# Fitting a helical minibinder to a DsrE family protein

This site on a DsrE family protein posed a mixed chemical problem. Aromatic and aliphatic side chains shared a largely helical surface with acids, amides and an arginine, so a binder had to cover nonpolar groups without leaving polar ones stranded.

Target sequence: MKHLVVLWKTSNLTDINELVFPYIYNSKIKKWWDEVEVIIWGDSQRAIYENVVVQNNIKKMMEAGVMFHACKKCAEDLCLIDFLESQNIDVQYTGVLLTERLQSDAKVITF

Starting binder, 90 residues: PSMIEMVKELIRMGKEKLEEILEETDDPEEQIEEIQELVSEVHDEHRAITKEAKKGDDEEGREMAAEVKKLFNEFFNFLWKILQEIAKRI

Computed backbone of the complex, before any changes:
């Protein structure tokens, strides 16, 4: 099974809209990967909160089967837990998740 | 004024700013941009007030932080509903 894990850190909207999201979406839709999983880690959470287009594109990607997990520590620091949950985004302490993926056959990339 | 009264005033001012944005332009892209700036400004205030409320590690401080969170969340949900409606026109 080809399993992609994206550690998404960047809050740069140009990179998000022109590189990060197109790769994630195409990876799932064109079946370049069997599983596509995104860890929302750090200031990327502000990009979600502050930009309705980013929010709508995440919803579209989740409907296509991309899994999103938000770092709970980051969300606590940014006061975004309730917001992220309102977007149906899984909020958890992601350190263990990332470690398990790095120790598995999954391929992990950071944006 | 109490912290809760300050938050209610900030929210009232935010609603007034929203009305100004919607009256000043009919362009949905401009409206979205300005409303998103309003969200960013109010969110910064939410974070600052929440940090201040948590400095007291006692029951009253925790109750204050919970009420601050509730008031801001209600306002943010209101703004996001408006943003979603405007975004449909683009």
């Amino acid at each position: 099974m080809k399993h992609l894990v994206v550690l998404w850190k960047t809050s740069n909207l140009t990179d998000i809209n022109e590189l990060v999201f197109p790769y994630i979406y195409n990876s799932k839709i064109k079946k370049w990967w069997d599983e596509v999983e995104v860890i929302i880690w750090g200031d990327s959470q502000r990009a979600i909160y502050e930009n309705v287009v980013v929010q709508n594109n995440i919803k579209k990607m989740m409907e296509a089967g991309v899994m999103f997990h938000a770092c709970k520590k980051c969300a606590e620091d940014l006061c975004l837990i309730d917001f992220l949950e309102s977007q149906n985004i899984d909020v958890q302490y992601t350190g263990v998740l990332l470690t398990e993926r790095l120790q598995s056959d999954a391929k992990v990339i950071t944006f | 004024p109490s912290m809760i009264e300050m938050v209610k005033e900030l929210i009232r001012m935010g609603k007034e700013k929203l009305e100004e944005i919607l009256e000043e332009t009919d362009d949905p892209e401009e409206q979205i941009e300005e409303i998103q700036e309003l969200v960013s400004e109010v969110h910064d205030e939410h974070r600052a007030i929440t940090k201040e409320a948590k400095k007291g590690d006692d029951e009253e401080g925790r109750e204050m932080a919970a009420e601050v969170k509730k008031l801001f969340n209600e306002f943010f949900n209101f703004l996001w509903k408006i943003l979603q409606e405007i975004a449909k026109r683009i």

Every structure and every effect on binding described here was computed, not measured. Each trial altered the baseline, meaning the best design up to that point, and its replacements were carried forward only where stated.

## Trial 1: R47->A

Binder R47, on helix 2, lay against target L78 and near the like charge of target R46. The alanine variant was predicted to be a worse binder than the baseline. It had no reliable pose, suggesting that losing the side chain's packing outweighed any relief from repulsion.

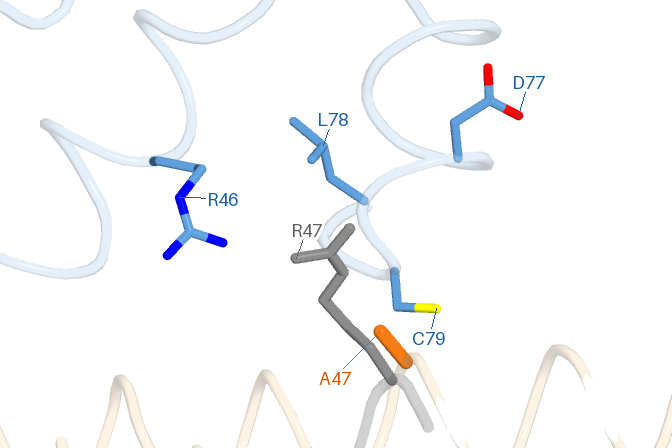
R47->A, with the old side chain gray, the new one orange, and target R46, D77, L78 and C79 blue. These views use one predicted model apiece and draw its polar contacts as dashes; a bond that most other predictions lack is treated as absent in the text.

## Trial 2: A87->Y

Binder A87, on helix 3, rested on target V52. Tyrosine registered as a predicted regression. The binder could not be placed with confidence, perhaps because the ring needed more room than this contact offered.

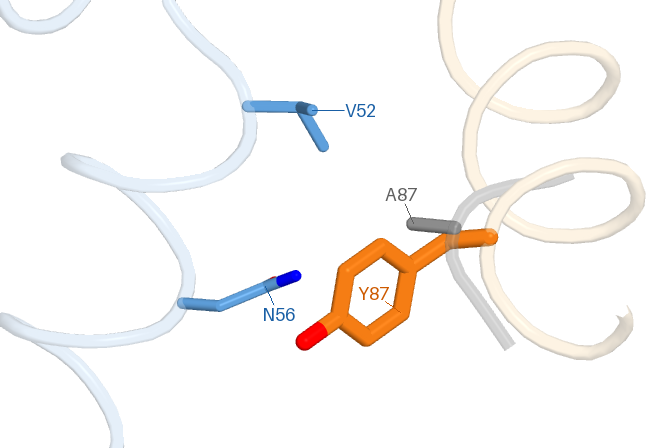
A87->Y laid onto the earlier pose, beside target V52 and N56.

## Trial 3: I32->Q and K69->R

Binder I32, on helix 2, grazed target V52, while K69, on helix 3, formed a salt bridge with target D82. Applied to the baseline, the pair disfavored predicted binding. No dependable pose emerged even though arginine kept the positive charge, and neither replacement could be blamed alone.

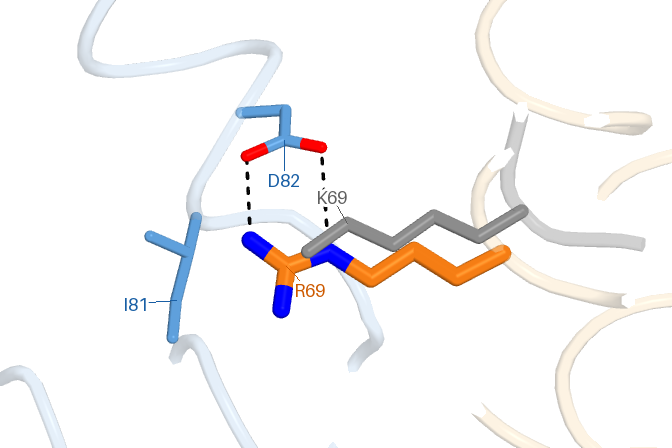
K69->R near target I81 and D82.

## Trial 4: Q84->L

Binder Q84, on helix 3, hydrogen-bonded to target N56. With leucine there, the binder was expected to bind less well. Its placement became uncertain, plausibly because leucine offered the target's amides no polar partner.

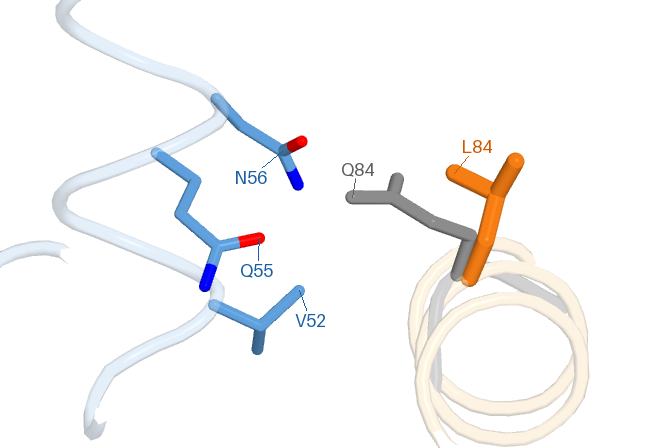
Q84->L laid onto the earlier pose, with target V52, Q55 and N56.

## Trial 5: W80->L

Binder W80, on helix 3, spread across target Y49, E50, V52 and Q55. The leucine variant was modelled as a better binder and became the baseline. Leucine met target F83 instead, so a compact nonpolar group apparently fitted better than the broad indole.

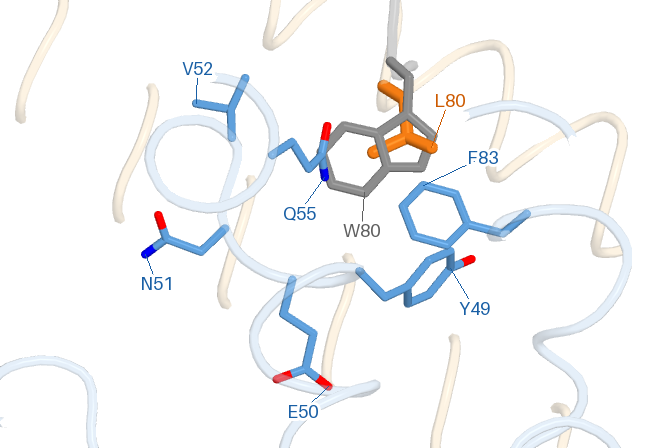
W80->L among target Y49, E50, V52, Q55 and F83.

## Trial 6: R47->A and F76->L

Binder R47 lay on target L78 and C79, still near target R46, and binder F76, on helix 3, leaned on target Y49. The computed result was a large regression, with no trustworthy pose. Alanine had already fared poorly alone, so the leucine's share remained unknown.

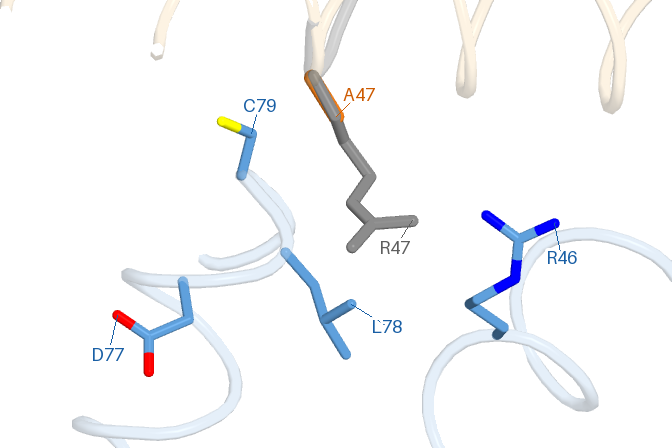
R47->A beside target R46, D77, L78 and C79.

## Trial 7: V39->A and R47->I

On binder helix 2, V39 touched target Y49 and E50, while R47 covered target L78 and C79 near target R46. Together the replacements favored predicted binding, and both were kept.

In a shifted pose, A39 still met target Y49, and I47 lay against target R46 and L78. Binder Q36, S40 and H43 gained hydrogen bonds, although H43 lost its bond to the backbone of target L78. Isoleucine may have removed repulsion while keeping bulk that alanine lacked, but its effect was not isolated.

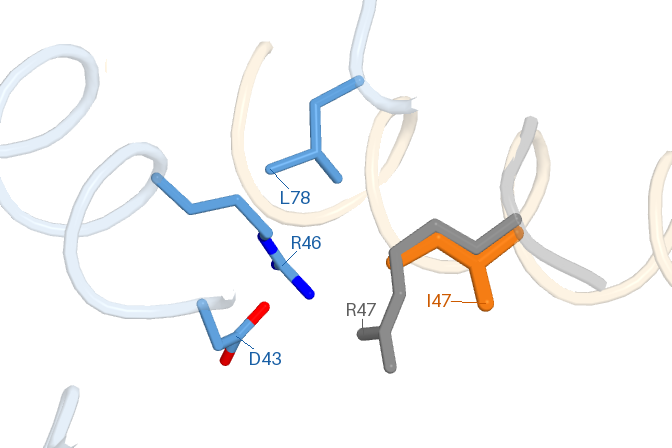
R47->I with target D43, R46 and L78, the old binder laid onto the new pose.

## Trial 8: L83->F

Binder L83, on helix 3, sat against target Y49. With phenylalanine in its place, binding was expected to be far worse. No convincing pose remained, possibly because the rigid ring could not reproduce leucine's fit.

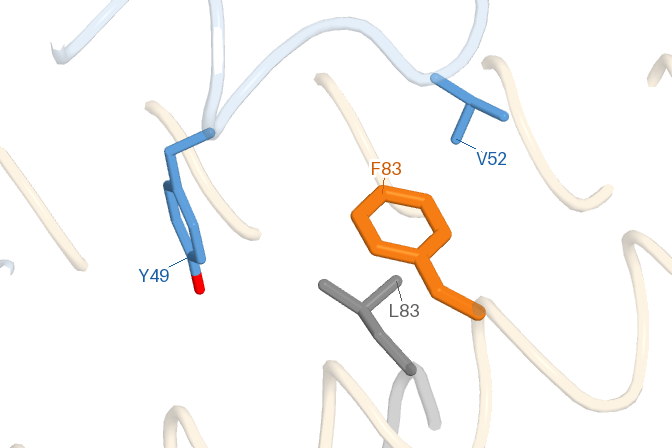
L83->F near target Y49 and V52.

## Trial 9: D44->N and I47->P

On binder helix 2, D44 formed a salt bridge with target R46, and I47 contacted target R46 and L78. The variant was predicted to be a far worse binder, and its placement was unresolved. Asparagine removed the bridging charge and proline tends to disrupt helices, so either could have contributed.

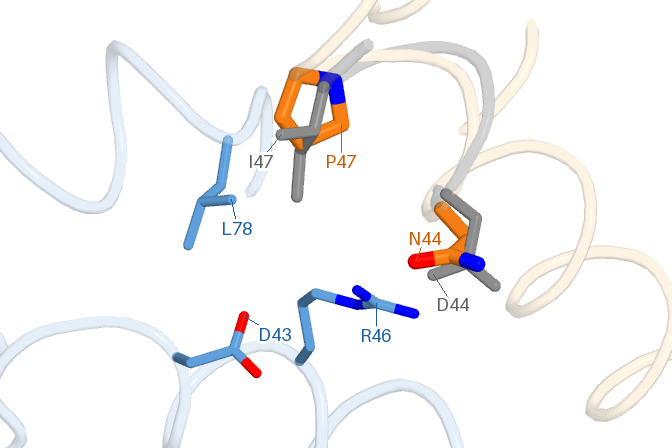
D44->N and I47->P laid onto the earlier pose, with target D43, R46 and L78.

## Trial 10: F72->Y

Binder F72, on helix 3, only brushed target C79. Tyrosine brought a computed regression and found no consistent contact of its own. The pose moved, rearranging hydrogen bonds and separating binder A39 from target Y49, so the cost was probably indirect.

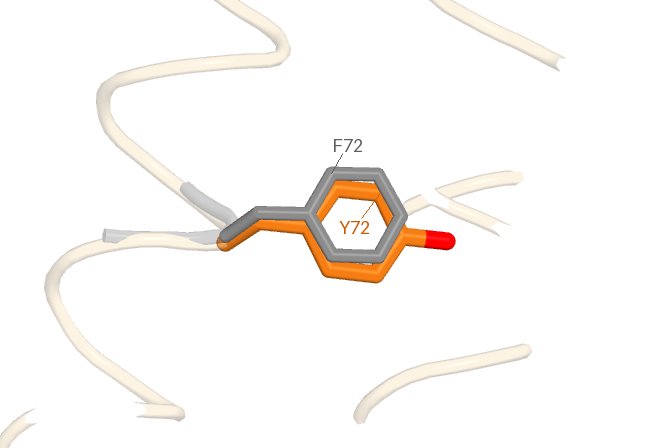
F72->Y, the old binder laid onto the new pose, with no target residue near enough to draw.

## Trial 11: L79->A and L83->K

Both leucines on binder helix 3 met target Y49, L79 only lightly. Replacing them strongly disfavored predicted binding and left no reliable pose. Trimming nonpolar surface and adding a charge beside the aromatic ring were both plausible causes.

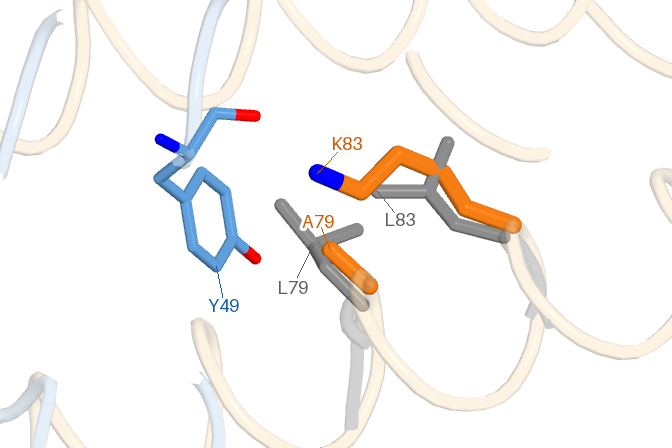
L79->A and L83->K laid onto the earlier pose, beside target Y49.

## Trial 12: L83->Q

Binder L83 again started against target Y49. With glutamine, the binder was expected to bind worse. The new residue met target V52 in a shifted pose, and binder Q36 and A39 lost contacts with target Y49, although S40 and H43 gained others. Leucine's shape and nonpolar character may have helped seat the helices.

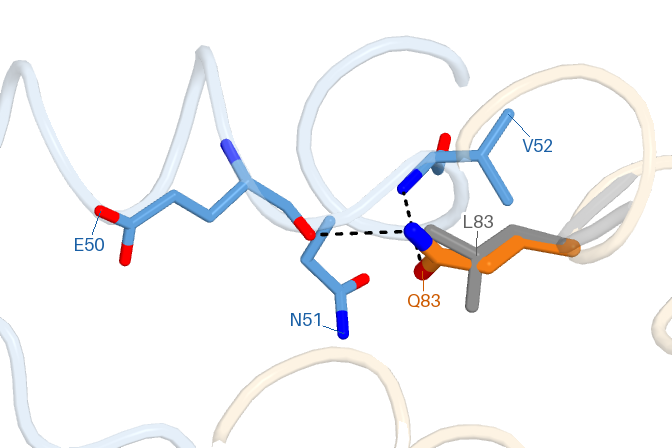
L83->Q with target E50, N51 and V52, the old binder laid onto the new pose.

## Trial 13: V68->A and L80->W

On binder helix 3, V68 had no lasting target contact, and L80 touched target F83. The variant was modelled as a worse binder than the baseline. A68 remained out of contact, while the restored tryptophan met target Q55 in a shifted pose. This agreed with trial 5, though an effect of the alanine could not be excluded.

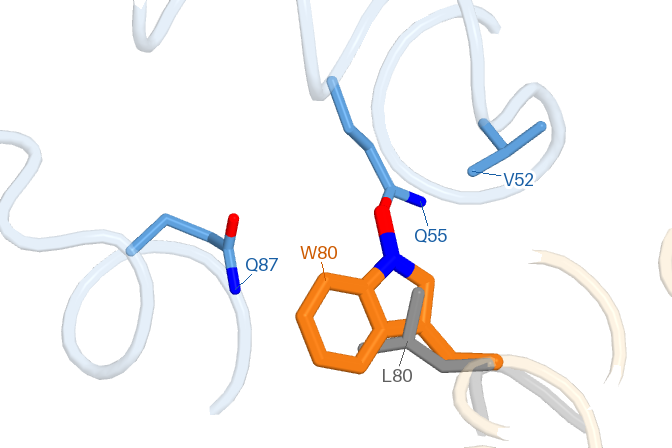
L80->W with target V52, Q55 and Q87, the old binder laid onto the new pose.

## Trial 14: F76->S

Binder F76 now hydrogen-bonded to target Y49 through its backbone. Serine registered as a large predicted improvement and entered the baseline.

S76 both lay against target Y49 and hydrogen-bonded to it. As the pose shifted, binder Q36 and H43 switched hydrogen bonds to the backbones of target E50 and L78, respectively, and binder S40 gained one to target R46. A small polar side chain probably accommodated the tyrosine's hydroxyl and let helix 2 settle differently.

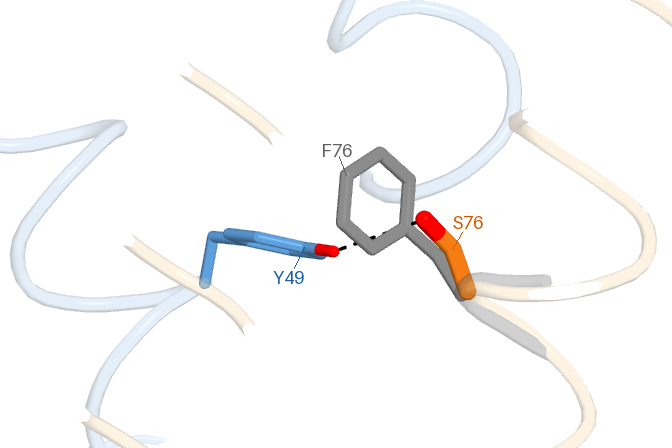
F76->S beside target Y49, the old binder laid onto the new pose.

## Trial 15: L80->F and Q84->N

Binder L80 contacted target F83, while binder Q84 now skimmed target V52 and Q55. The pair strongly disfavored computed binding. The phenylalanine reached target Y49 and F83, the asparagine only grazed target V52, and binder L83 took over from A87 against that valine. Aromatic bulk may again have been unwelcome at position 80, but the shorter amide could also have mattered.

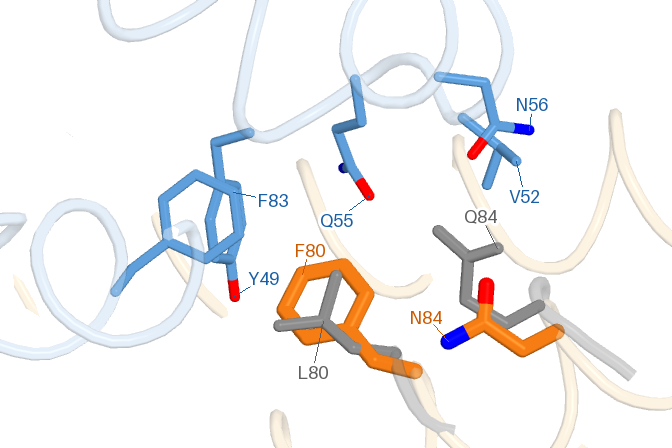
L80->F and Q84->N among target Y49, V52, Q55, N56 and F83.

## Trial 16: I47->V and L83->I

Binder I47 rested on target L78 and C79, and binder L83 now lightly touched target V52. With both replaced, binding was expected to be far worse. V47 kept the same partners, I83 settled on target V52, and binder S40 lost its backbone hydrogen bond to target R46. These modest changes did not readily explain so large a loss.

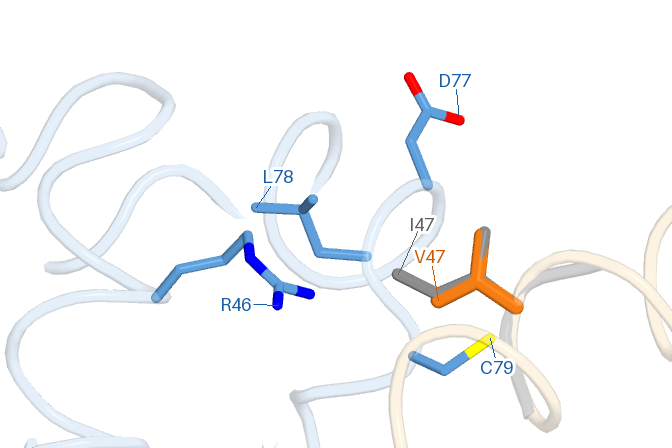
I47->V near target R46, D77, L78 and C79.

## Trial 17: F78->E and Q84->H

On binder helix 3, F78 had no regular target partner, and Q84 brushed target V52 and Q55. The variant was predicted to be a better binder, and both replacements were kept. H84 lay against target V52 and hydrogen-bonded to target Q55, while E78 made no steady contact. Histidine's polar ring seemed suited to this mixed patch, although the gain could be assigned only to the pair.

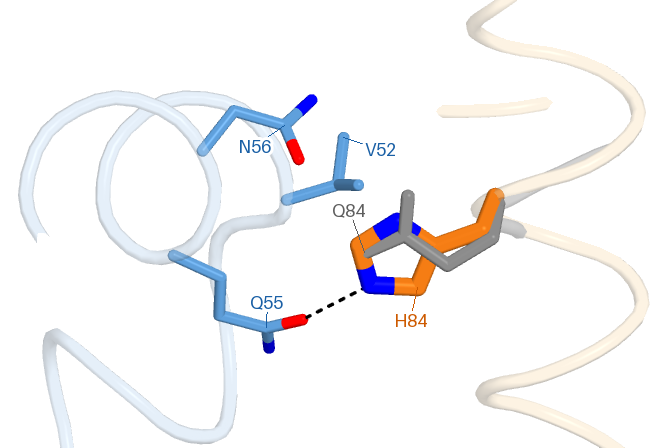
Q84->H beside target V52, Q55 and N56.

## Trial 18: I47->Y

Binder I47 still covered target L78 and C79. Tyrosine produced a large computed regression. It retained only target L78, and binder S40 and H43 lost their contacts with target R46, while S76 and H84 gained hydrogen bonds. The ring may have disturbed the fit around that arginine.

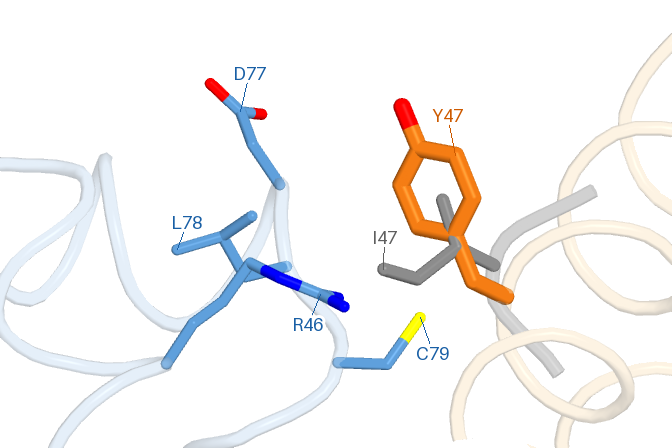
I47->Y with target R46, D77, L78 and C79.

## The resulting design

The best design came from trial 17 and was predicted to bind far better than the start, with a confidently modelled interface. It carried V39->A, R47->I, F76->S, F78->E, W80->L and Q84->H.

Final sequence: PSMIEMVKELIRMGKEKLEEILEETDDPEEQIEEIQELASEVHDEHIAITKEAKKGDDEEGREMAAEVKKLFNEFSNELLKILHEIAKRI

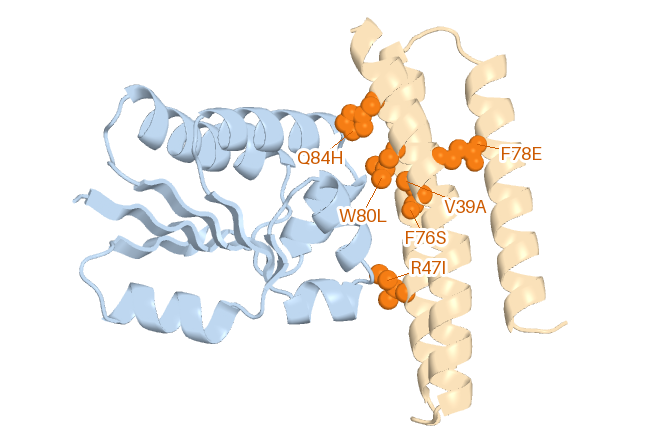
The whole final complex, with the target pale blue, the binder pale orange and the changed side chains as orange spheres.

## What this target wanted

On binder helix 2, the favored design kept a polar network. S40 and D44 engaged target R46, S40 also bonded to target E50, and Q36 and H43 bonded to the target backbone. Beside these, binder A39 met target Y49, and I47 covered target L78 and C79. The predictions favored a medium-sized aliphatic side chain at position 47, though much of that evidence came from paired replacements.

On binder helix 3, they favored a small polar residue at 76 against target Y49, although serine's hydrogen bond was absent from the final model, so size may have mattered more. They also favored leucine at 80 against target F83, a polar group at 84 able to reach the target's amides, and alanine at 87 against target V52. Binder K69 and N73 remained partners for target D82, and every variant that replaced binder L83 fared worse.

The predictions argued against aromatic bulk at binder positions 47, 76, 80, 83 and 87, against trimming 47 to alanine, and against making 84 nonpolar. Compact side chains matched to their neighbors generally did better than large rings.